# Mutating an Antibody Fv Against a Bacterial DUF4911 Protein

## The target and its site

The target is a DUF4911 domain-containing protein from bacteria; the sequence used here may be only one domain of it.

Target sequence: MRLAFYTMQCEKLTLKIERREISYVRNTLESYDGMALVHTIDSATALIQVYVAPGCRDMVYSILESLRREGVSIFLTAEAKN

The binder is an antibody Fv, a heavy-chain and a light-chain variable domain, each numbered sequentially from its own first residue.

Starting design: VH: EVKLHQSGAELVNPGASVKISCKAPGYDIEFDEMEWVKQRPGHGLEWIGEIIVYKRKTNYNEKFKDKATFTADTSSNTAYMQLSSLTSDDSAVYYCAKGTVRYWGQGTTVTVSS VL: DIELTQSPSSMYASLGERVTITCKASQDISKYFNWFQQKPGKSPKTLIYHATRLQDGVPSRFSGSGSGQDYSLIISSLEFEDMGIYYCLQYDSPPFTFGGGTKLELK

Predicted starting complex, target first:
Amino acid sequence: MRLAFYTMQCEKLTLKIERREISYVRNTLESYDGMALVHTIDSATALIQVYVAPGCRDMVYSILESLRREGVSIFLTAEAKN
Amino acid sequence: EVKLHQSGAELVNPGASVKISCKAPGYDIEFDEMEWVKQRPGHGLEWIGEIIVYKRKTNYNEKFKDKATFTADTSSNTAYMQLSSLTSDDSAVYYCAKGTVRYWGQGTTVTVSS
Amino acid sequence: DIELTQSPSSMYASLGERVTITCKASQDISKYFNWFQQKPGKSPKTLIYHATRLQDGVPSRFSGSGSGQDYSLIISSLEFEDMGIYYCLQYDSPPFTFGGGTKLELK
């Protein structure tokens, strides 16, 4: 499954989240079949990389917005824009 | 720590417009909601509205619907609020905030001369 | 619009005292609710978000509780730096609304 995302030219999002929330965010995003794959870049600084399948960007953002409303600290880093 | 940087203080004539900028260095605004808040002595804090950048959606408090206009420029990673047809009632400190009103800018003082 | 009624509007308290500030919403807001502190000439500083979560960098003597319509901010042992004005906010539904504030002064 993970290698298939790399061959699909997925969009990458780099997120800063609280370390205690990494598993929850990963499980939530990956529960949607074929939508996204989560890779932890640095667990000490709580950076994760989300590989988003083509056409799923708004759905991923909507899920992340919902988690943020429930008090999960999630920030999209500006790295994704450079 | 998340820090929001707002443009500097404005002294403006009645009837003019002003545009306040808000940046979040290190963080992409496209994912976030950017909130705008007004504070005057004796009037507490008032929510002006928000822009949800990735949805291209704005929600205005009805009190400010004809006063404020929100925009965002994702290429410069900057959110804006324009205040139009300024009167003395518009003299206030204006804040941007993100993360569902969790992280605040330093404030921008707007003074409308009489 | 959802109305937030903060109590008290002002109070005096001694160092080391337990302080409780309340905020009542006109309808159920499901913990979509924040607490802020503001000192003269400064922007608001978030203390508690989503009713009960402590903001990073805020001392653990601050805590939030409540659900439904009734919310409280608790300072377990008041310190000199805790003087200021405290505000609540609901973000359940637009327009988002703030409480009227509670001015906390040292005896």

All structures here are computed models, and every effect on binding is an estimate that no experiment has tested.

The site joins two kinds of surface. Target helices supply charged residues, among them Arg57, Glu65, Arg68, Arg69 and Glu70, along with Tyr61. A neighboring strand supplies the greasy residues Ile74, Phe75 and Leu76, and loops add Glu18, Gly71 and Ser73.

In the starting model, heavy-chain Phe31 sits in the greasy part while Glu30 and Glu33 reach charged residues. The light chain covers target Arg69, Glu70 and Gly71. This design is the first template. Each step mutates the current template, and a mutation is carried forward only if the predicted binding improves.

## Step 1: heavy-chain proline for Glu30 and tryptophan for Tyr103

Proline replaces heavy-chain Glu30 in CDR-H1, which forms salt bridges with target Arg57 and Lys81 and packs against Tyr61. Tryptophan replaces Tyr103 in CDR-H3, which rests on target Phe75.

Think of this pair as a predicted downgrade to binding; the template stays. Pro30 now touches only Leu76, and Trp103 makes little more than glancing contact with Ser73. Proline has no charge to offer Arg57 or Lys81, which probably contributes, though the pair cannot be separated.

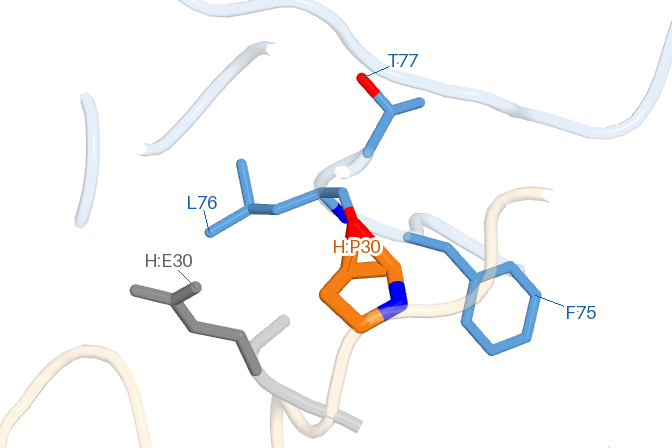
Heavy-chain proline in place of Glu30, near target Phe75, Leu76 and Thr77; the old side chain is gray, the new one orange and the target's residues blue. The close-ups each come from a single predicted structure, whose polar contacts are dashed; a bond that most other predictions lack is treated as absent in the text.

## Step 2: heavy-chain aspartate for Glu30 and tyrosine for Glu33

Aspartate replaces Glu30, with its salt bridges to target Arg57 and Lys81. Tyrosine replaces Glu33, also in CDR-H1, which pairs with Arg68 but lies close to the like-charged Glu65.

Once both mutations are introduced, the binder becomes a weaker binder by prediction, and the template is unchanged. The new model is too uncertain to assign contacts. A plausible factor is that tyrosine lacks the negative charge that attracts Arg68.

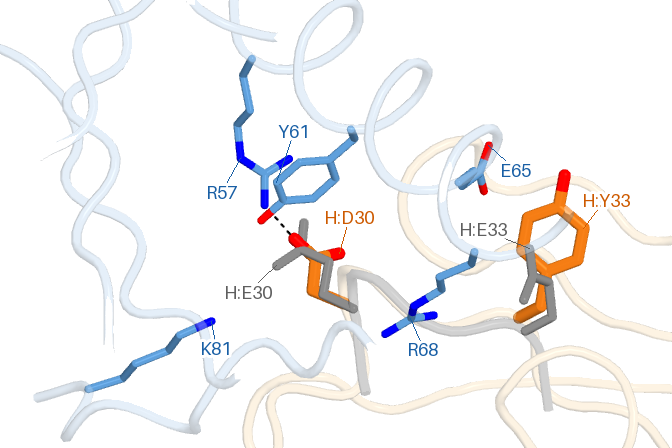
Heavy-chain aspartate in place of Glu30 and tyrosine in place of Glu33, near target Arg57, Tyr61, Glu65, Arg68 and Lys81.

## Step 3: heavy-chain aspartate for Glu30 and light-chain phenylalanine for Tyr91

The Glu30 mutation returns with a new partner. Light-chain Tyr91, in CDR-L3, hydrogen-bonds to target Arg69 through both its backbone and its side chain; phenylalanine replaces it.

Relative to the template, this pair seems, in the predictions, to strongly disfavor complex formation with the target. It is not carried forward. No new contacts can be read reliably, but phenylalanine lacks tyrosine's hydroxyl, so the side-chain hydrogen bond is presumably lost.

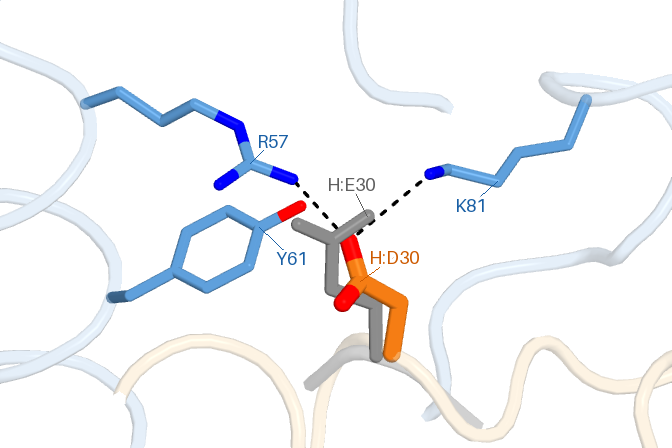
Heavy-chain aspartate in place of Glu30, near target Arg57, Tyr61 and Lys81.

## Step 4: light-chain glutamate for Tyr32

Light-chain Tyr32, in CDR-L1, packs against target Arg69 and Glu70 and hydrogen-bonds to Glu70. Glutamate replaces it, alone.

With this mutation, the binder is predicted to bind the target far less readily, and the template stands. The model gives no dependable new contacts. Glutamate removes an aromatic ring and brings a negative charge near Glu70, a likely source of repulsion.

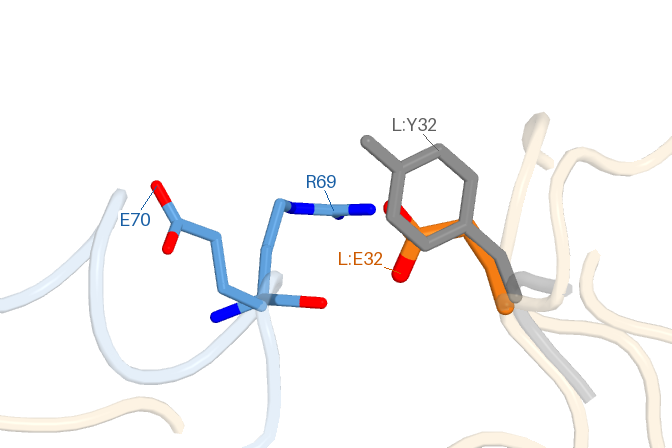
Light-chain glutamate in place of Tyr32, near target Arg69 and Glu70.

## Step 5: heavy-chain asparagine for Asp32 and light-chain tryptophan for Tyr91

Heavy-chain Asp32, in CDR-H1, only grazes target Arg68; asparagine replaces it. Tryptophan replaces light-chain Tyr91 and its hydrogen bonds to Arg69.

Set against the template, this pair is predicted to underperform it, and neither mutation is kept. The resulting pose is too unsure to interpret. Tryptophan is bulkier than tyrosine and may fit poorly beside Arg69, but the asparagine could share the blame.

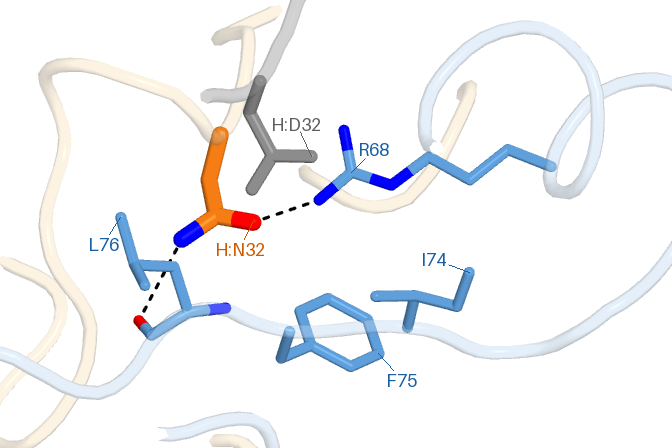
Heavy-chain asparagine in place of Asp32, near target Arg68, Ile74, Phe75 and Leu76.

## Step 6: light-chain glutamine for Tyr32

Glutamine now replaces light-chain Tyr32, the residue that packs on target Arg69 and Glu70. It is polar but uncharged, so it tests the position without glutamate's negative charge.

Predicted binding to the target is impaired, and the tyrosine remains in the template. The contacts of Gln32 cannot be modeled with confidence. Since a neutral side chain also falls short, the missing aromatic ring is a reasonable suspect.

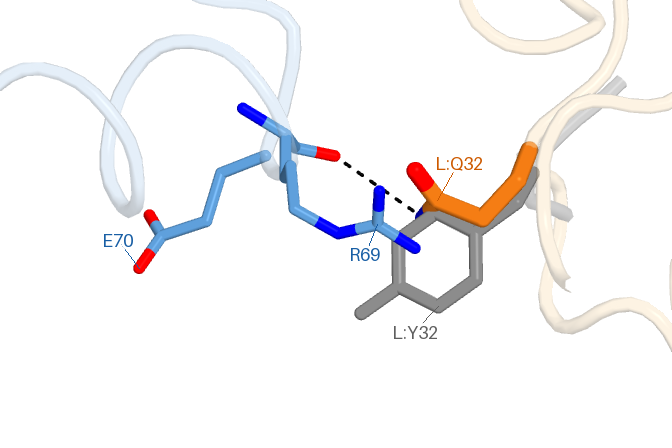
Light-chain glutamine in place of Tyr32, near target Arg69 and Glu70.

## Step 7: heavy-chain isoleucine for Phe31 and for Tyr103

Heavy-chain Phe31 packs against target Tyr61, Leu64, Glu65, Arg68, Ile74 and Leu76, and its backbone hydrogen-bonds to Arg68. Tyr103 packs on Phe75. Isoleucine replaces both.

Think of this double mutation as a large predicted downgrade to binding; the template holds. No trustworthy contacts emerge. Isoleucine is greasy but not aromatic, so stacking of rings at both positions is given up, and the loss cannot be assigned to either one.

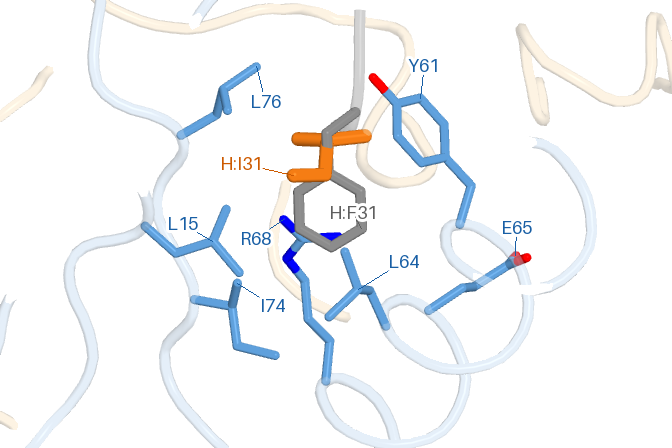
Heavy-chain isoleucine in place of Phe31, near target Leu15, Tyr61, Leu64, Glu65, Arg68, Ile74 and Leu76.

## Step 8: heavy-chain lysine for Phe31 and light-chain glutamate for Asp92

Lysine replaces Phe31 in the same greasy surroundings. Glutamate replaces light-chain Asp92, in CDR-L3, whose backbone hydrogen-bonds to target Arg69.

Once these mutations are in, the binder becomes a much weaker binder, according to the predictions, and the template does not change. The new contacts are unclear. Lysine's charge probably sits badly among greasy residues and near the positive Arg68, though the glutamate may also matter.

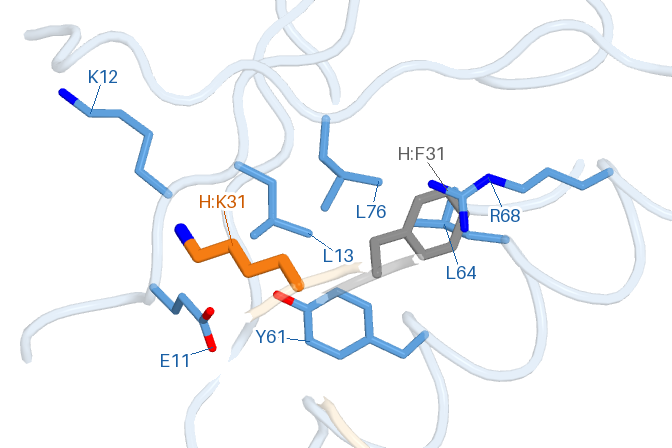
Heavy-chain lysine in place of Phe31, near target Glu11, Lys12, Leu13, Tyr61, Leu64, Arg68 and Leu76.

## Step 9: heavy-chain arginine for Glu33 and tryptophan for Tyr54

Arginine replaces Glu33, which pairs with target Arg68 but sits near Glu65. Tryptophan replaces Tyr54, in CDR-H2, which packs on Tyr61 and hydrogen-bonds to Glu65.

Relative to the template, the pair seems to favor complex formation with the target, as modeled. Both mutations are carried forward. Arg33 forms a salt bridge with Glu65, turning a like-charge clash into an attraction. Trp54 keeps its hydrogen bond to Glu65 and spreads over Asp58, Tyr61 and Ser62. Light-chain Asp92 also gains a salt bridge with Arg69, while heavy-chain Lys55 loses its own with Glu65. The two mutations' shares remain unknown.

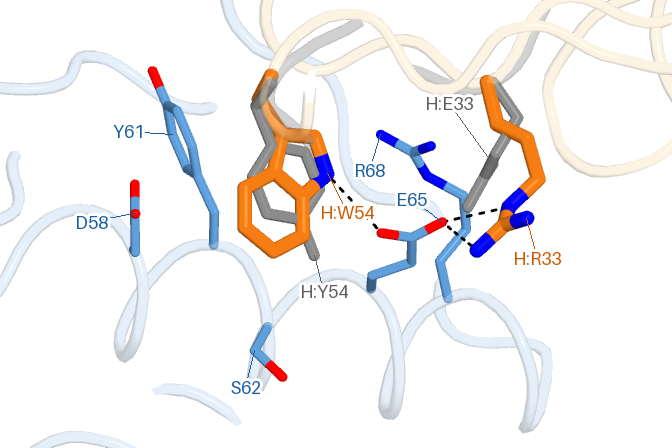
Heavy-chain tryptophan in place of Tyr54 and arginine in place of Glu33, near target Asp58, Tyr61, Ser62, Glu65 and Arg68.

## Step 10: light-chain lysine for Tyr32

Lysine replaces light-chain Tyr32, which still covers target Arg69 and Glu70. Its positive charge could pair with Glu70.

With lysine here, the binder is predicted to bind the target less readily, so Tyr32 stays. Lys32 does form the salt bridge with Glu70 and packs on Arg69. However, light-chain Tyr91 loses its side-chain hydrogen bond to Arg69, and Asp92 loses its salt bridge there. Two positive charges side by side, Lys32 and Arg69, may explain part of the cost.

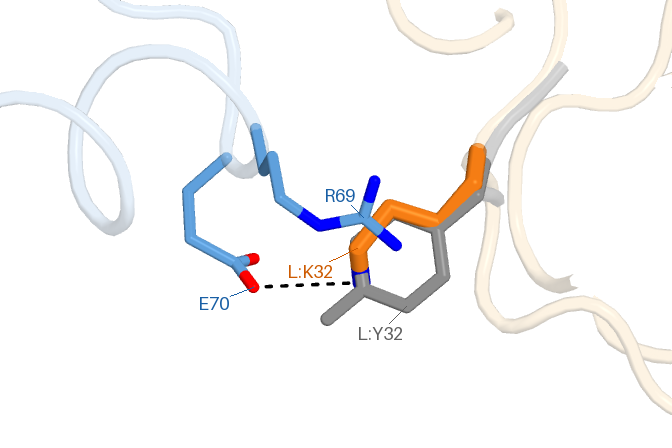
Light-chain lysine in place of Tyr32, near target Arg69 and Glu70.

## Step 11: heavy-chain tyrosine for Thr100

Heavy-chain Thr100, in CDR-H3, has no lasting contact with the target. Tyrosine replaces it, alone.

Compared with the template, this mutation is predicted to outperform it, and Tyr100 is carried forward. The new side chain hydrogen-bonds to Glu65 and packs against Glu65, Arg68 and Arg69. A larger aromatic residue with a hydroxyl likely uses space that threonine leaves empty.

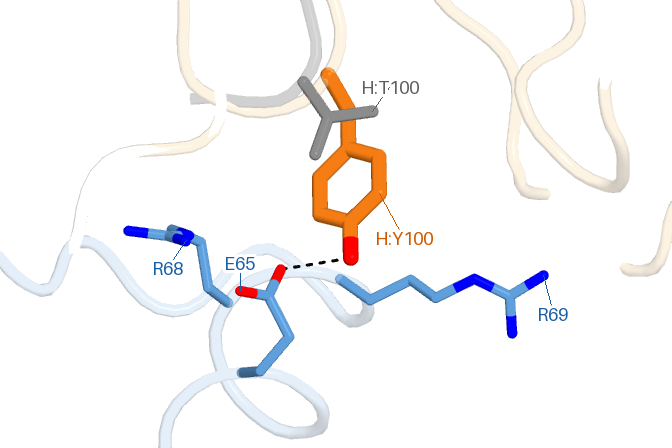
Heavy-chain tyrosine in place of Thr100, near target Glu65, Arg68 and Arg69.

## Step 12: heavy-chain tyrosine for Trp54 and threonine for Tyr100

This step restores two earlier residues. Tyrosine replaces Trp54, which packs on target Asp58, Tyr61, Ser62 and Glu65, and threonine replaces Tyr100, with its contacts to Glu65, Arg68 and Arg69.

Binding to the target is predicted to be severely impaired, and the template keeps both larger residues. Tyr54 retains its hydrogen bond to Glu65 but covers less of the helix, and Thr100 again lacks a steady contact. Lost aromatic surface is the likely theme, without a clear split between the positions.

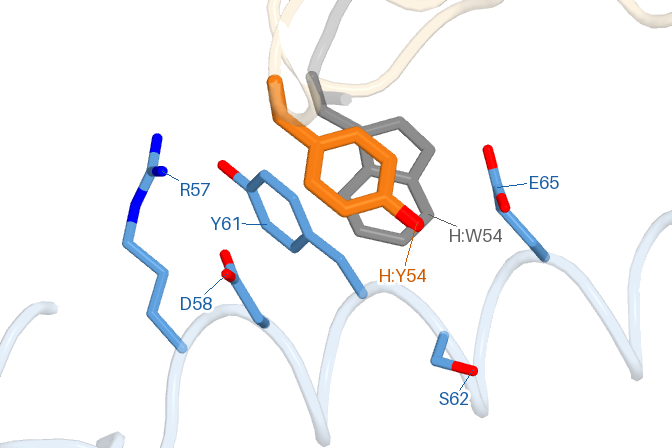
Heavy-chain tyrosine in place of Trp54, near target Arg57, Asp58, Tyr61, Ser62 and Glu65.

## Step 13: light-chain lysine for Arg53

Light-chain Arg53, in CDR-L2, forms a salt bridge with target Glu21, hydrogen-bonds to the backbone of Glu70 and Gly71, and packs on Gly71. Lysine replaces it.

Think of this mutation as neutral for predicted binding; the template keeps arginine. Lys53 retains only the hydrogen bond to the Glu70 backbone. The preserved positive charge may compensate, but the contacts alone do not explain so small a change.

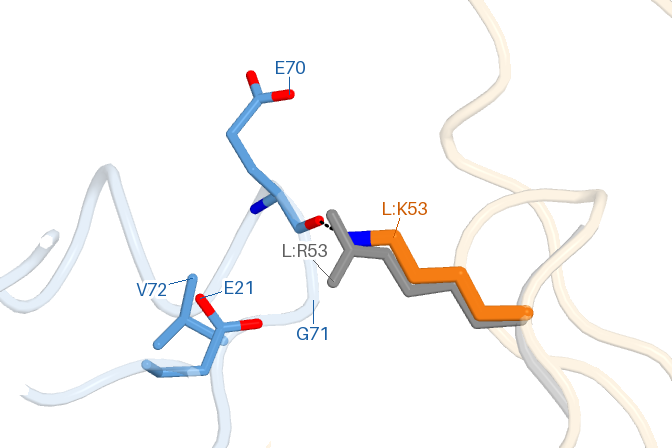
Light-chain lysine in place of Arg53, near target Glu21, Glu70, Gly71 and Val72.

## Step 14: heavy-chain isoleucine for Phe31 and light-chain lysine for Tyr49

Isoleucine again replaces Phe31, at the greasy patch. Lysine replaces light-chain Tyr49, a framework residue that packs on target Gly71.

Once this pair is introduced, the binder becomes a tighter binder in the predictions, and both mutations enter the template. Lys49 forms a salt bridge with Glu18 and hydrogen-bonds to Ser73 and the Gly71 backbone. Ile31 keeps Tyr61, Arg68 and Leu76 but gives up other neighbors. The new charge pairing probably helps, although isoleucine's own effect is not isolated.

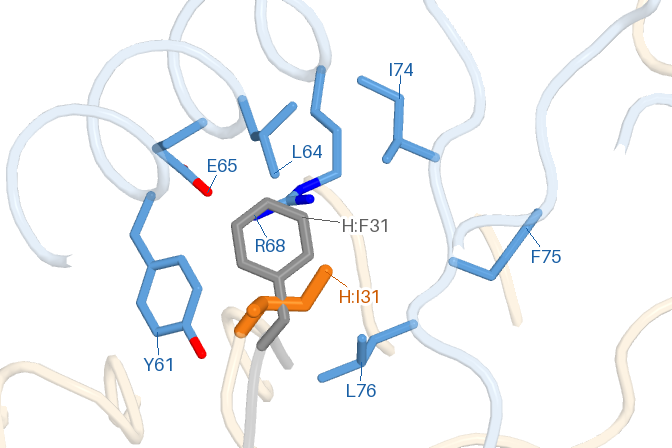
Heavy-chain isoleucine in place of Phe31, near target Tyr61, Leu64, Glu65, Arg68, Ile74, Phe75 and Leu76.

## Step 15: heavy-chain tryptophan for Asp28 and histidine for Tyr103

Heavy-chain Asp28, in CDR-H1, bonds backbone to backbone with target Leu76 and packs on it; tryptophan replaces it. Histidine replaces Tyr103, which packs on Phe75 and now hydrogen-bonds to Ser73.

Relative to the template, the pair seems to leave complex formation with the target unaffected, as predicted, and is not carried forward. Trp28 keeps the backbone bond and adds contact with Ala78, while His103 keeps Phe75 but loses Ser73. Small gains and losses may cancel.

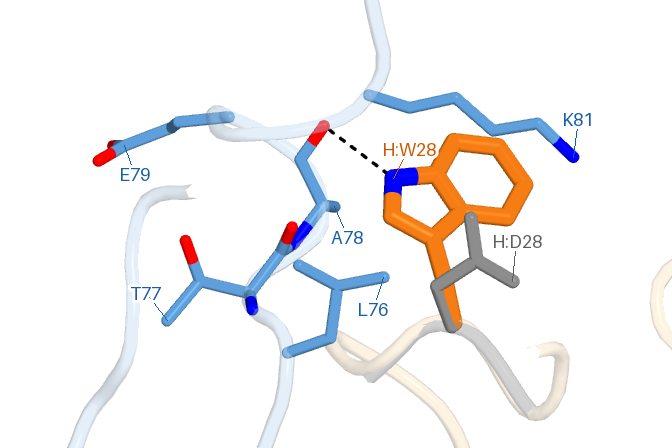
Heavy-chain tryptophan in place of Asp28, near target Leu76, Thr77, Ala78, Glu79 and Lys81.

## Step 16: heavy-chain isoleucine for Asp28 and tryptophan for Ile31

Isoleucine replaces Asp28, beside target Leu76. Tryptophan replaces Ile31, which packs on Tyr61, Arg68 and Leu76.

With both in place, the binder is predicted to bind the target less readily, and the template is retained. Ile28 adds contacts with Thr77 and Ala78, and Trp31 regains Leu64 and Ile74. Glu30, however, loses its hydrogen bond and packing with Tyr61. The contacts do not fully explain the decline, since the greasy contact grows.

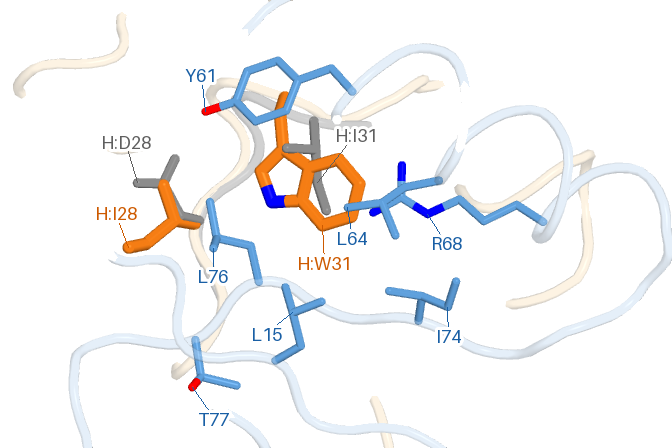
Heavy-chain tryptophan in place of Ile31 and isoleucine in place of Asp28, near target Leu15, Tyr61, Leu64, Arg68, Ile74, Leu76 and Thr77.

## The best design

The best design is the template from Step 14. It carries heavy-chain Ile31, Arg33, Trp54 and Tyr100 and light-chain Lys49, and its predicted binding is far better than that of the starting design.

Final design: VH: EVKLHQSGAELVNPGASVKISCKAPGYDIEIDRMEWVKQRPGHGLEWIGEIIVWKRKTNYNEKFKDKATFTADTSSNTAYMQLSSLTSDDSAVYYCAKGYVRYWGQGTTVTVSS VL: DIELTQSPSSMYASLGERVTITCKASQDISKYFNWFQQKPGKSPKTLIKHATRLQDGVPSRFSGSGSGQDYSLIISSLEFEDMGIYYCLQYDSPPFTFGGGTKLELK

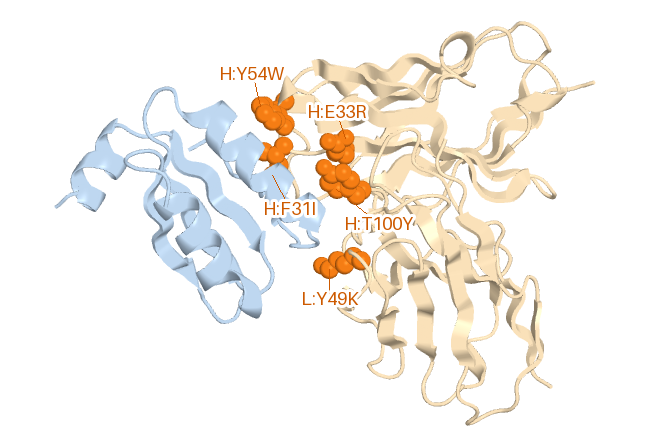
The whole final complex, with the target pale blue, the binder pale orange and the side chains that differ from the start as orange spheres.

## What this target wants from a binder

The predictions favor matching charge on the helices. Target Glu65 suits a positive heavy-chain residue 33 and an aromatic, hydrogen-bonding residue 100; only the tyrosine at 100 is supported by a mutation made alone. A broad aromatic at heavy-chain 54 appears to suit Tyr61 and its neighbors. Glu18 offers a partner for a positive light-chain residue 49, though that lysine was tested only alongside Ile31.

Around Arg69, light-chain Tyr32 is the clearest position to keep: glutamate, glutamine and lysine all lower predicted binding on their own. Tyr91 also looks worth keeping, and heavy-chain Glu30 likewise, but their replacements were always paired with others. Light-chain 53 accepts either arginine or lysine.

At the greasy strand, heavy-chain 31 appears to need an uncharged, greasy side chain, and its best size depends on the surrounding mutations. Heavy-chain 103 seems to favor an aromatic residue, with less certainty. The main things to avoid are negative charge near Glu65 or Glu70, charge buried against the greasy patch, and small residues where an aromatic one can cover the helix.